Interviewer: How does a binder grip a patch where exposed tryptophans and a tyrosine, suited to burial, sit among charged groups that need water or polar partners? That is the problem on a nucleotidyltransferase domain-containing protein from Chloroflexota.

The target sequence is: MTTISPERMHAYREGARRRHAQQKHQIDVRRRRAWVVARETAKLLRTKYGATQVFVFGSLAHGHWFGSRSDIDVAAVGIAPEAYWQAWRDLDQIDHSLKIDLIALESAPDSLRRQIAEEGVEL

The starting minibinder, 65 residues long, is: SYQEAREALEDMASELVEKYNVNRRARRLVGKGAQQAHLKLREGKDPERVVRSFREFIEEVAASQ

A model of the two together, with the target as the first chain:
Amino acid sequence: MTTISPERMHAYREGARRRHAQQKHQIDVRRRRAWVVARETAKLLRTKYGATQVFVFGSLAHGHWFGSRSDIDVAAVGIAPEAYWQAWRDLDQIDHSLKIDLIALESAPDSLRRQIAEEGVEL
Amino acid sequence: SYQEAREALEDMASELVEKYNVNRRARRLVGKGAQQAHLKLREGKDPERVVRSFREFIEEVAASQ
Repeated sequence: MTTISPERMHAYREGARRRHAQQKHQIDVRRRRAWVVARETAKLLRTKYGATQVFVFGSLAHGHWFGSRSDIDVAAVGIAPEAYWQAWRDLDQIDHSLKIDLIALESAPDSLRRQIAEEGVEL
Repeated sequence: SYQEAREALEDMASELVEKYNVNRRARRLVGKGAQQAHLKLREGKDPERVVRSFREFIEEVAASQ
């Protein structure tokens, strides 16, 4: 009496497959965009803020679970402490949908420094 | 939330530097303090407590001018 017809069940499954494929595609697009933004970030930090090394780390560097909500984790060497907050603001202007999480490597605890040394991708 | 707390740290640091015309030493202290507050947020510390502690810190820096 309340069972879904075979035709209805087929339509539901087809719709679910399309939504899953679209979600995967959007994540892939976002990941590719994130690498573009990361390269622009490194260029800005080097040219305006004097950074001597810039690394991507975290989920973008792993290739695992970079989803629609993941921030881009960036660590940099050579940014003067007094320029740190301005650098944050400048990075937020690069792409409004992709947030950059900026770490001054000189201030990072040992565990985070080791993570970046092991997993980081220098730009 | 983490993102809201980060933005609050950025706003407070910017306001102090721009509005109160602080000297170079004070700007360095605020920058280092912001770096440490950000690291605490990444460690999972309570966002509201981190923001409140940073606000107290920048008020102390401003008062010492």

Designer: Every structure and outcome here is a computational prediction, with no experimental measurement behind it. Each candidate is built on the running best, initially the starting design, and compared with it.

Interviewer: Is mutating binder Arg42 to Pro predicted to compromise binding?

Designer: Yes, severely. From the second helix, this arginine lies against target Phe57 and Ile103 and forms salt bridges with Asp73 and Asp101. Proline removes the charge and probably distorts the helix, and no reliable binding arrangement emerges.

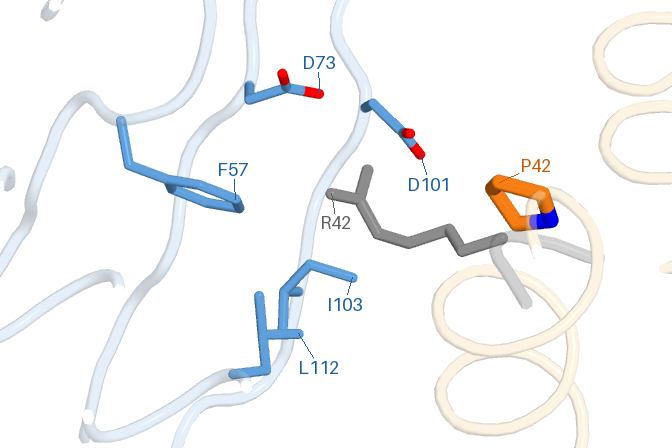
Arg42 to Pro overlaid on the earlier pose, with the old side chain gray, the new one orange, and target residues including Asp73 and Asp101 blue. Dashes in these pictures mark polar contacts in a single prediction; only those that persist from model to model count as bonds in the text.

Interviewer: Are binder Val17 to Tyr and Arg42 to Tyr together predicted to strengthen or weaken binding?

Designer: To weaken it greatly, leaving the docking uncertain. Tyrosine may be too bulky where valine meets target Trp85, and it cannot replace arginine's salt bridges. Either mutation could be responsible.

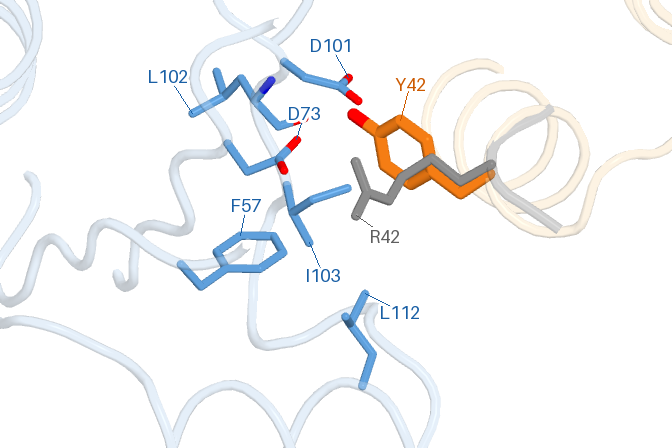
Arg42 to Tyr overlaid near target Phe57, Asp73 and Asp101.

Interviewer: Sort binder Glu10 to Asp by its prediction: stronger, weaker or no change?

Designer: Much weaker. The glutamate, on the first helix, sits near target Asp92, another negative charge. Aspartate keeps that charge on a shorter arm, but without a dependable complex the size of the loss is unexplained.

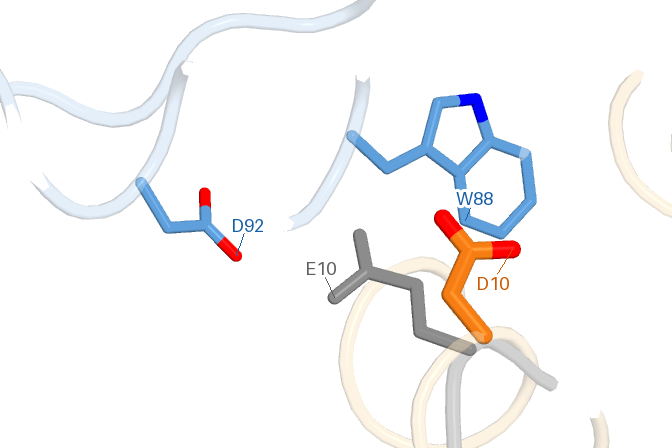
Glu10 to Asp overlaid near target Trp88 and Asp92.

Interviewer: With binder Arg24 to Phe, is computed binding increased, decreased or unchanged?

Designer: Sharply decreased, with no settled placement. The arginine only grazes target Glu82, so its contacts don't account for this.

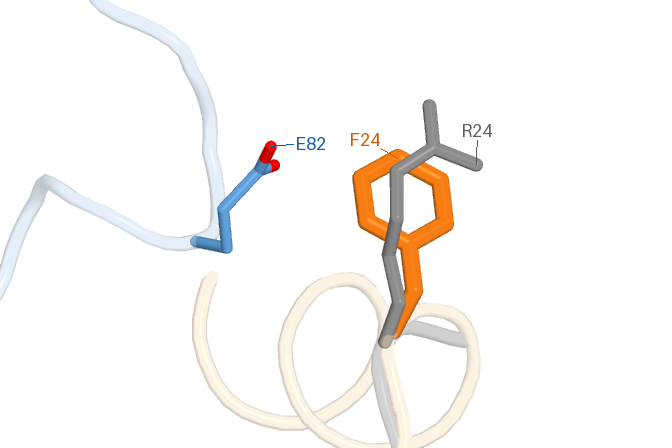
Arg24 to Phe overlaid near target Glu82.

Interviewer: For modelled affinity, is binder Arg28 to Met enhancing, neutral or detrimental?

Designer: Roughly neutral, so arginine stays. It rests on target Pro81 and pairs with Glu82, whereas methionine keeps only Pro81. New links from binder Gln3 to target Asp71 and binder Glu18 to target Arg89 may compensate.

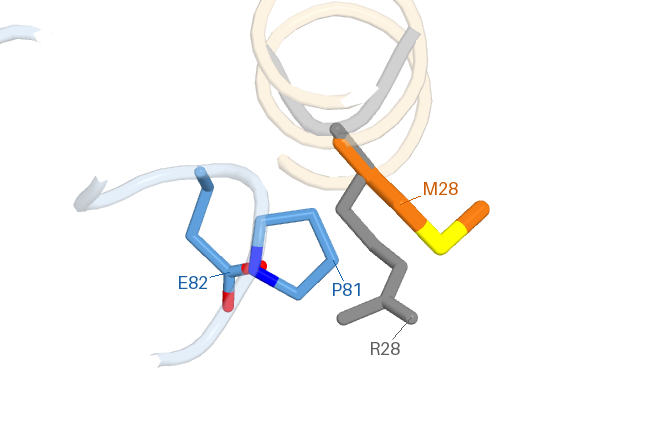
Arg28 to Met beside target Pro81 and Glu82.

Interviewer: What would you anticipate from binder Arg6 to Tyr?

Designer: A steep decline in predicted binding. This first-helix arginine covers target Trp88, pairs with Asp92 and hydrogen-bonds to the Ile100 backbone. The variant's placement is unclear, but a neutral ring seems unable to do all three jobs.

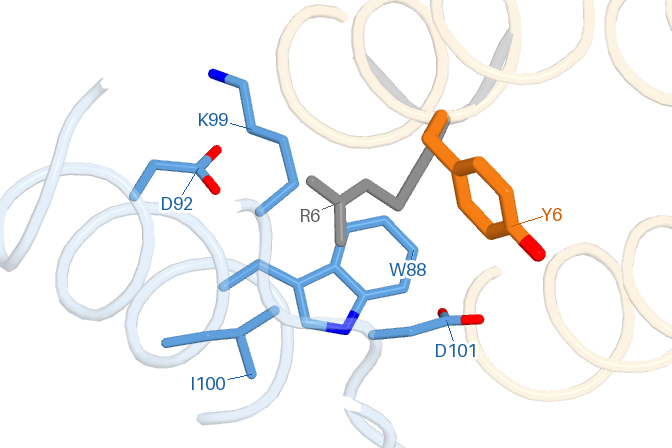
Arg6 to Tyr overlaid near target Trp88, Asp92 and Ile100.

Interviewer: Does binder Gln35 to Ser compromise predicted binding?

Designer: Yes, badly, and no convincing complex appears. Glutamine reaches from the second helix to target Tyr84, Ala104 and Ser107, hydrogen-bonding to the last. Serine is also polar but probably too short.

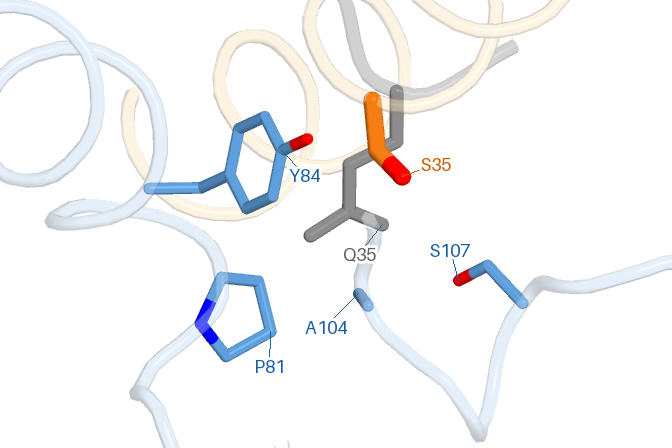
Gln35 to Ser beside target Tyr84, Ala104 and Ser107.

Interviewer: Is binder Arg28 to Ile expected to strengthen or weaken binding?

Designer: Neither; predicted binding stays about the same, and the mutation isn't kept. Isoleucine touches target Glu82 but gives up Pro81 and the salt bridge, again suggesting that this charge pair is dispensable.

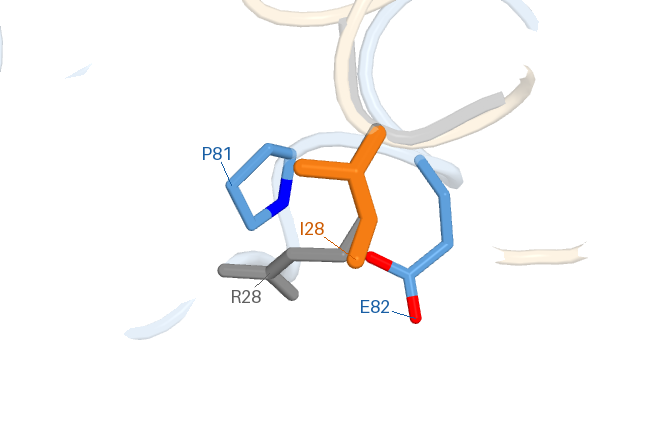
Arg28 to Ile beside target Pro81 and Glu82.

Interviewer: Where do binder Val17 to Lys and Ala34 to Gly together fall: stronger, weaker or no change?

Designer: Far weaker in the prediction, with no trustworthy docking. The valine sits on target Trp85 and the alanine on target Tyr84. Lysine brings charge to a nonpolar contact, while glycine removes a methyl group and can loosen a helix. Their effects can't be separated.

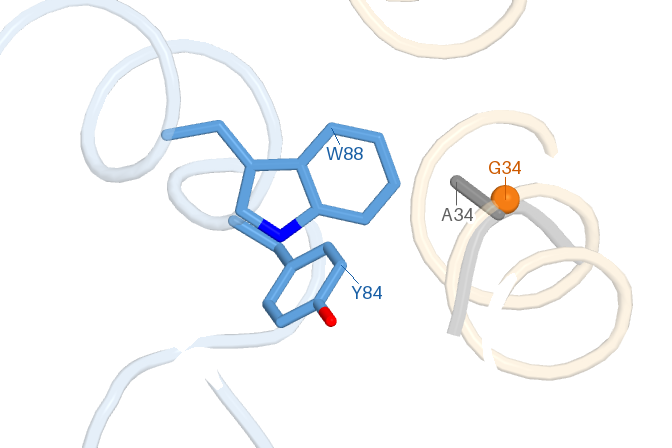
Ala34 to Gly overlaid near target Tyr84 and Trp88.

Interviewer: Does binder Tyr2 to Glu leave modelled binding increased, decreased or unchanged?

Designer: Greatly decreased. Tyrosine hydrogen-bonds to target Asp101. The new geometry is unresolved, but replacing a donor with a negative charge plausibly turns attraction into repulsion.

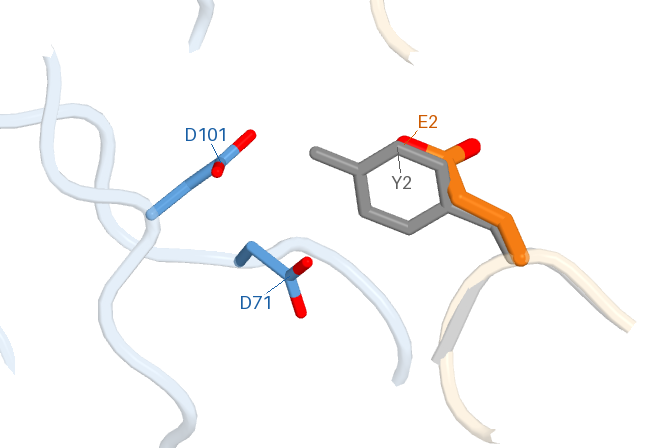
Tyr2 to Glu overlaid near target Asp71 and Asp101.

Interviewer: Take binder Arg27 to Ile with His38 to Leu. Enhancing, neutral or detrimental?

Designer: Highly detrimental to predicted affinity, with the binder's position in doubt. The arginine touches target Glu82. The histidine contacts target Trp88 and Ile103 and hydrogen-bonds to Tyr84, Asp101 and the Leu102 backbone. Leucine's side chain cannot make those bonds, though neither mutation is tested alone.

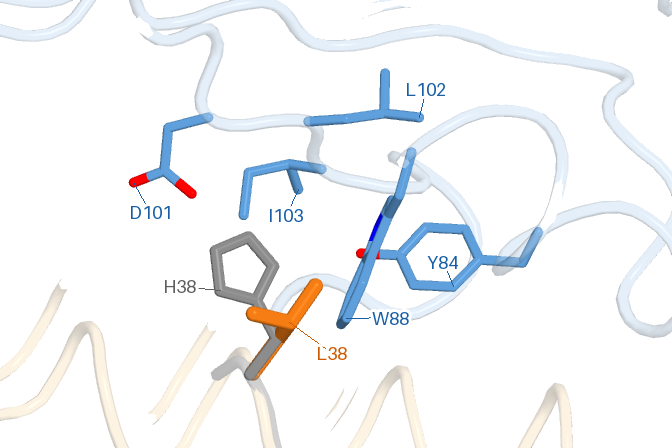
His38 to Leu overlaid near target Tyr84, Asp101 and Leu102.

Interviewer: What would you expect from binder Arg6 to His with Arg27 to His?

Designer: A large drop in computed binding, and no well-defined complex. Shorter and mostly uncharged, histidine may miss target Asp92 from the first position or Glu82 from the second. The starting design remains the running best.

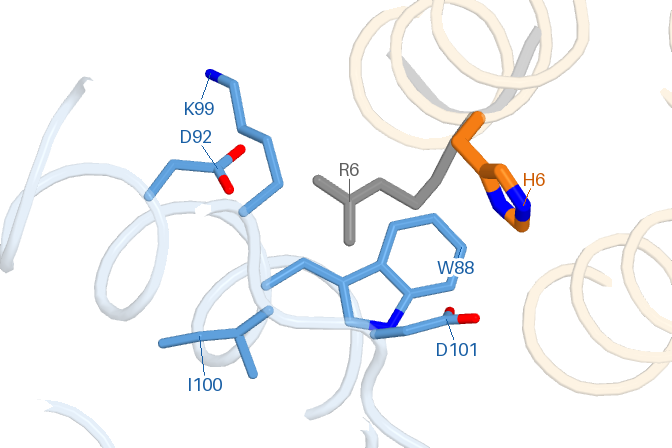
Arg6 to His overlaid near target Trp88, Asp92 and Ile100.

Interviewer: Does binder Arg28 to Tyr compromise binding in the prediction?

Designer: No, it's an improvement, and becomes the running best. Like methionine, tyrosine keeps target Pro81 and loses Glu82, while binder Gln3 bonds to target Asp71. An additional hydrogen bond from binder Lys32 to target Ser107 may make the difference, since the ring's own contacts don't explain it.

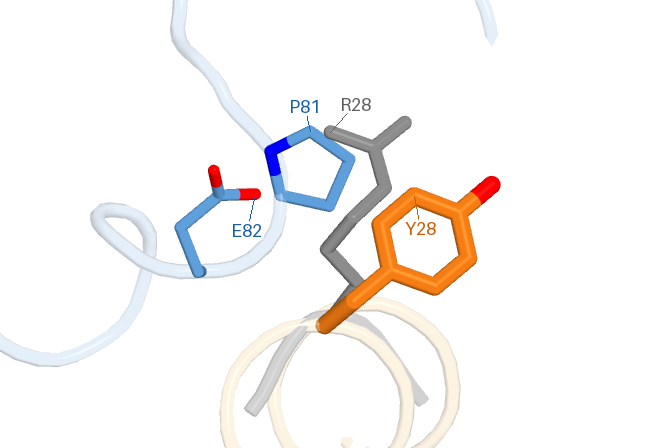
Arg28 to Tyr beside target Pro81 and Glu82.

Interviewer: Is binder Glu10 to Tyr predicted to strengthen or weaken binding?

Designer: To strengthen it greatly, so it is carried forward. An acid near target Asp92 gives way to a ring nestled against Trp85 and Trp88. Covering those tryptophans probably helps, as may relieving repulsion, although binder Glu7 now approaches target Asp92. Binder Arg6 also gains a salt bridge with target Asp101.

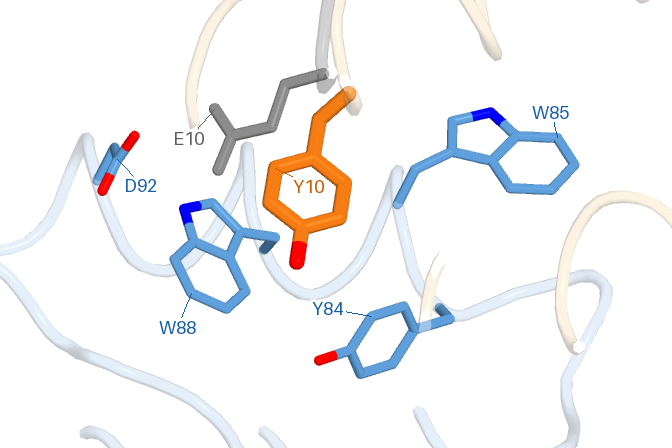
Glu10 to Tyr beside target Trp85, Trp88 and Asp92.

Interviewer: Which bin takes binder Lys45 to Arg: stronger, weaker or no change?

Designer: Essentially no predicted change, so lysine stays. Neither side chain makes lasting contact with the target from this loop.

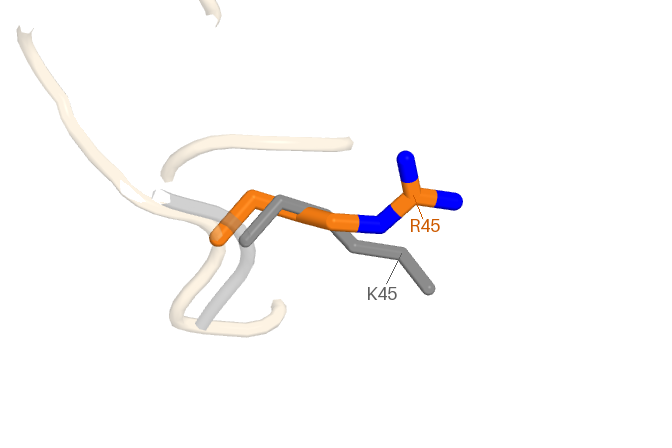
Lys45 to Arg, with no target residue close enough to draw.

Interviewer: After binder Arg42 to Ala, is expected binding increased, decreased or unchanged?

Designer: Heavily decreased. Alanine loses the salt bridges to target Asp73 and Asp101 and the contact with Ile103. Because alanine suits helices, this points to arginine's own interactions, consistent with the proline and tyrosine candidates.

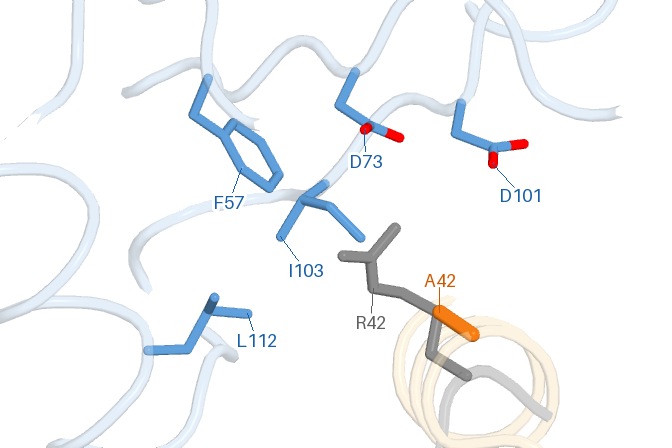
Arg42 to Ala beside target Asp73, Asp101 and Ile103.

Interviewer: Is binder Tyr10 to Arg enhancing, neutral or detrimental for computed affinity?

Designer: Strongly detrimental, so tyrosine remains. Arginine pairs with target Asp92 and touches Arg89, but leaves both tryptophans. Aromatic packing apparently matters more here than complementary charge.

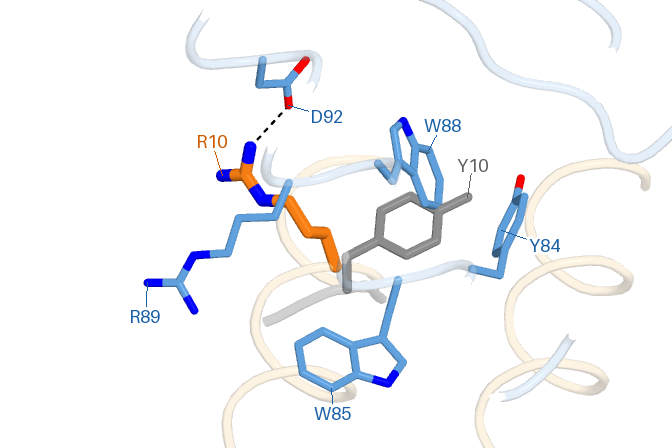
Tyr10 to Arg beside target Trp85, Trp88, Arg89 and Asp92.

Interviewer: What would you anticipate from binder Met12 to Leu with Tyr28 to Arg?

Designer: An improvement in predicted binding, and both are kept. Arginine restores the salt bridge to target Glu82, while binder Lys32 and Leu39 lose contact with target Ser107. Neither methionine nor leucine steadily touches the target from position 12. Leucine might stabilize the binder's fold, but neither mutation is isolated in this background, and the contacts don't explain the gain.

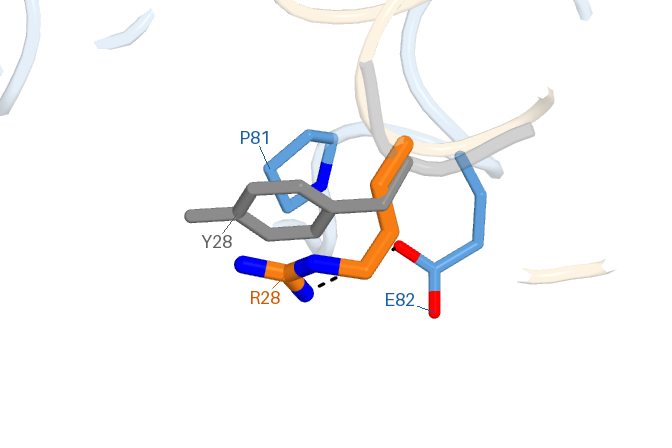
Tyr28 to Arg beside target Pro81 and Glu82.

Interviewer: Which design comes out best overall?

Designer: That one, with a confidently modelled interface and far better predicted binding than the start. With position 28 back to arginine, it differs only by Glu10 to Tyr and Met12 to Leu.

Its sequence is: SYQEAREALYDLASELVEKYNVNRRARRLVGKGAQQAHLKLREGKDPERVVRSFREFIEEVAASQ

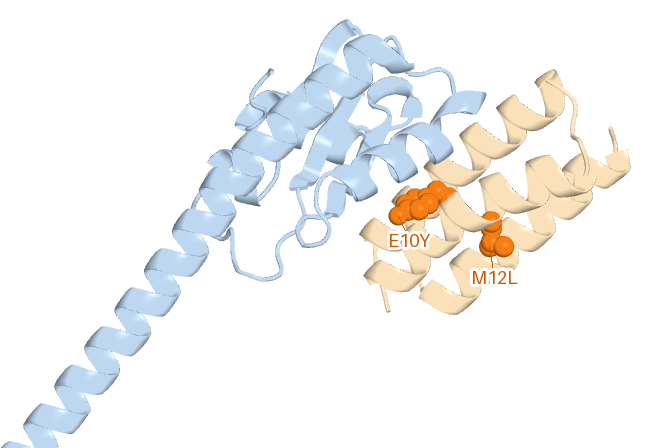
The whole final complex, target pale blue and binder pale orange, with binder Tyr10 and Leu12 as orange spheres.

Interviewer: So what does this target want from a binder?

Designer: The predictions favor an aromatic ring at binder position 10, where the final tyrosine covers target Trp85 and Trp88 and hydrogen-bonds to Asp92. They favor long, positive side chains at binder positions 6 and 42, facing target Asp73, Asp92 and Asp101, and hydrogen-bonding groups with enough reach, as in binder Tyr2 and Gln35. Keeping binder His38, Arg27 and the small nonpolar Val17 and Ala34 also looks sensible, as does Leu12, though that evidence comes from paired mutations.

Binder position 28 accepts varied chemistry, and position 45 takes lysine or arginine. The predictions argue against acids at positions 2 and 10, trading the Tyr10 ring for a salt bridge, shortening Gln35 or Arg42, and assuming that a lightly engaged residue such as Arg24 is free to change.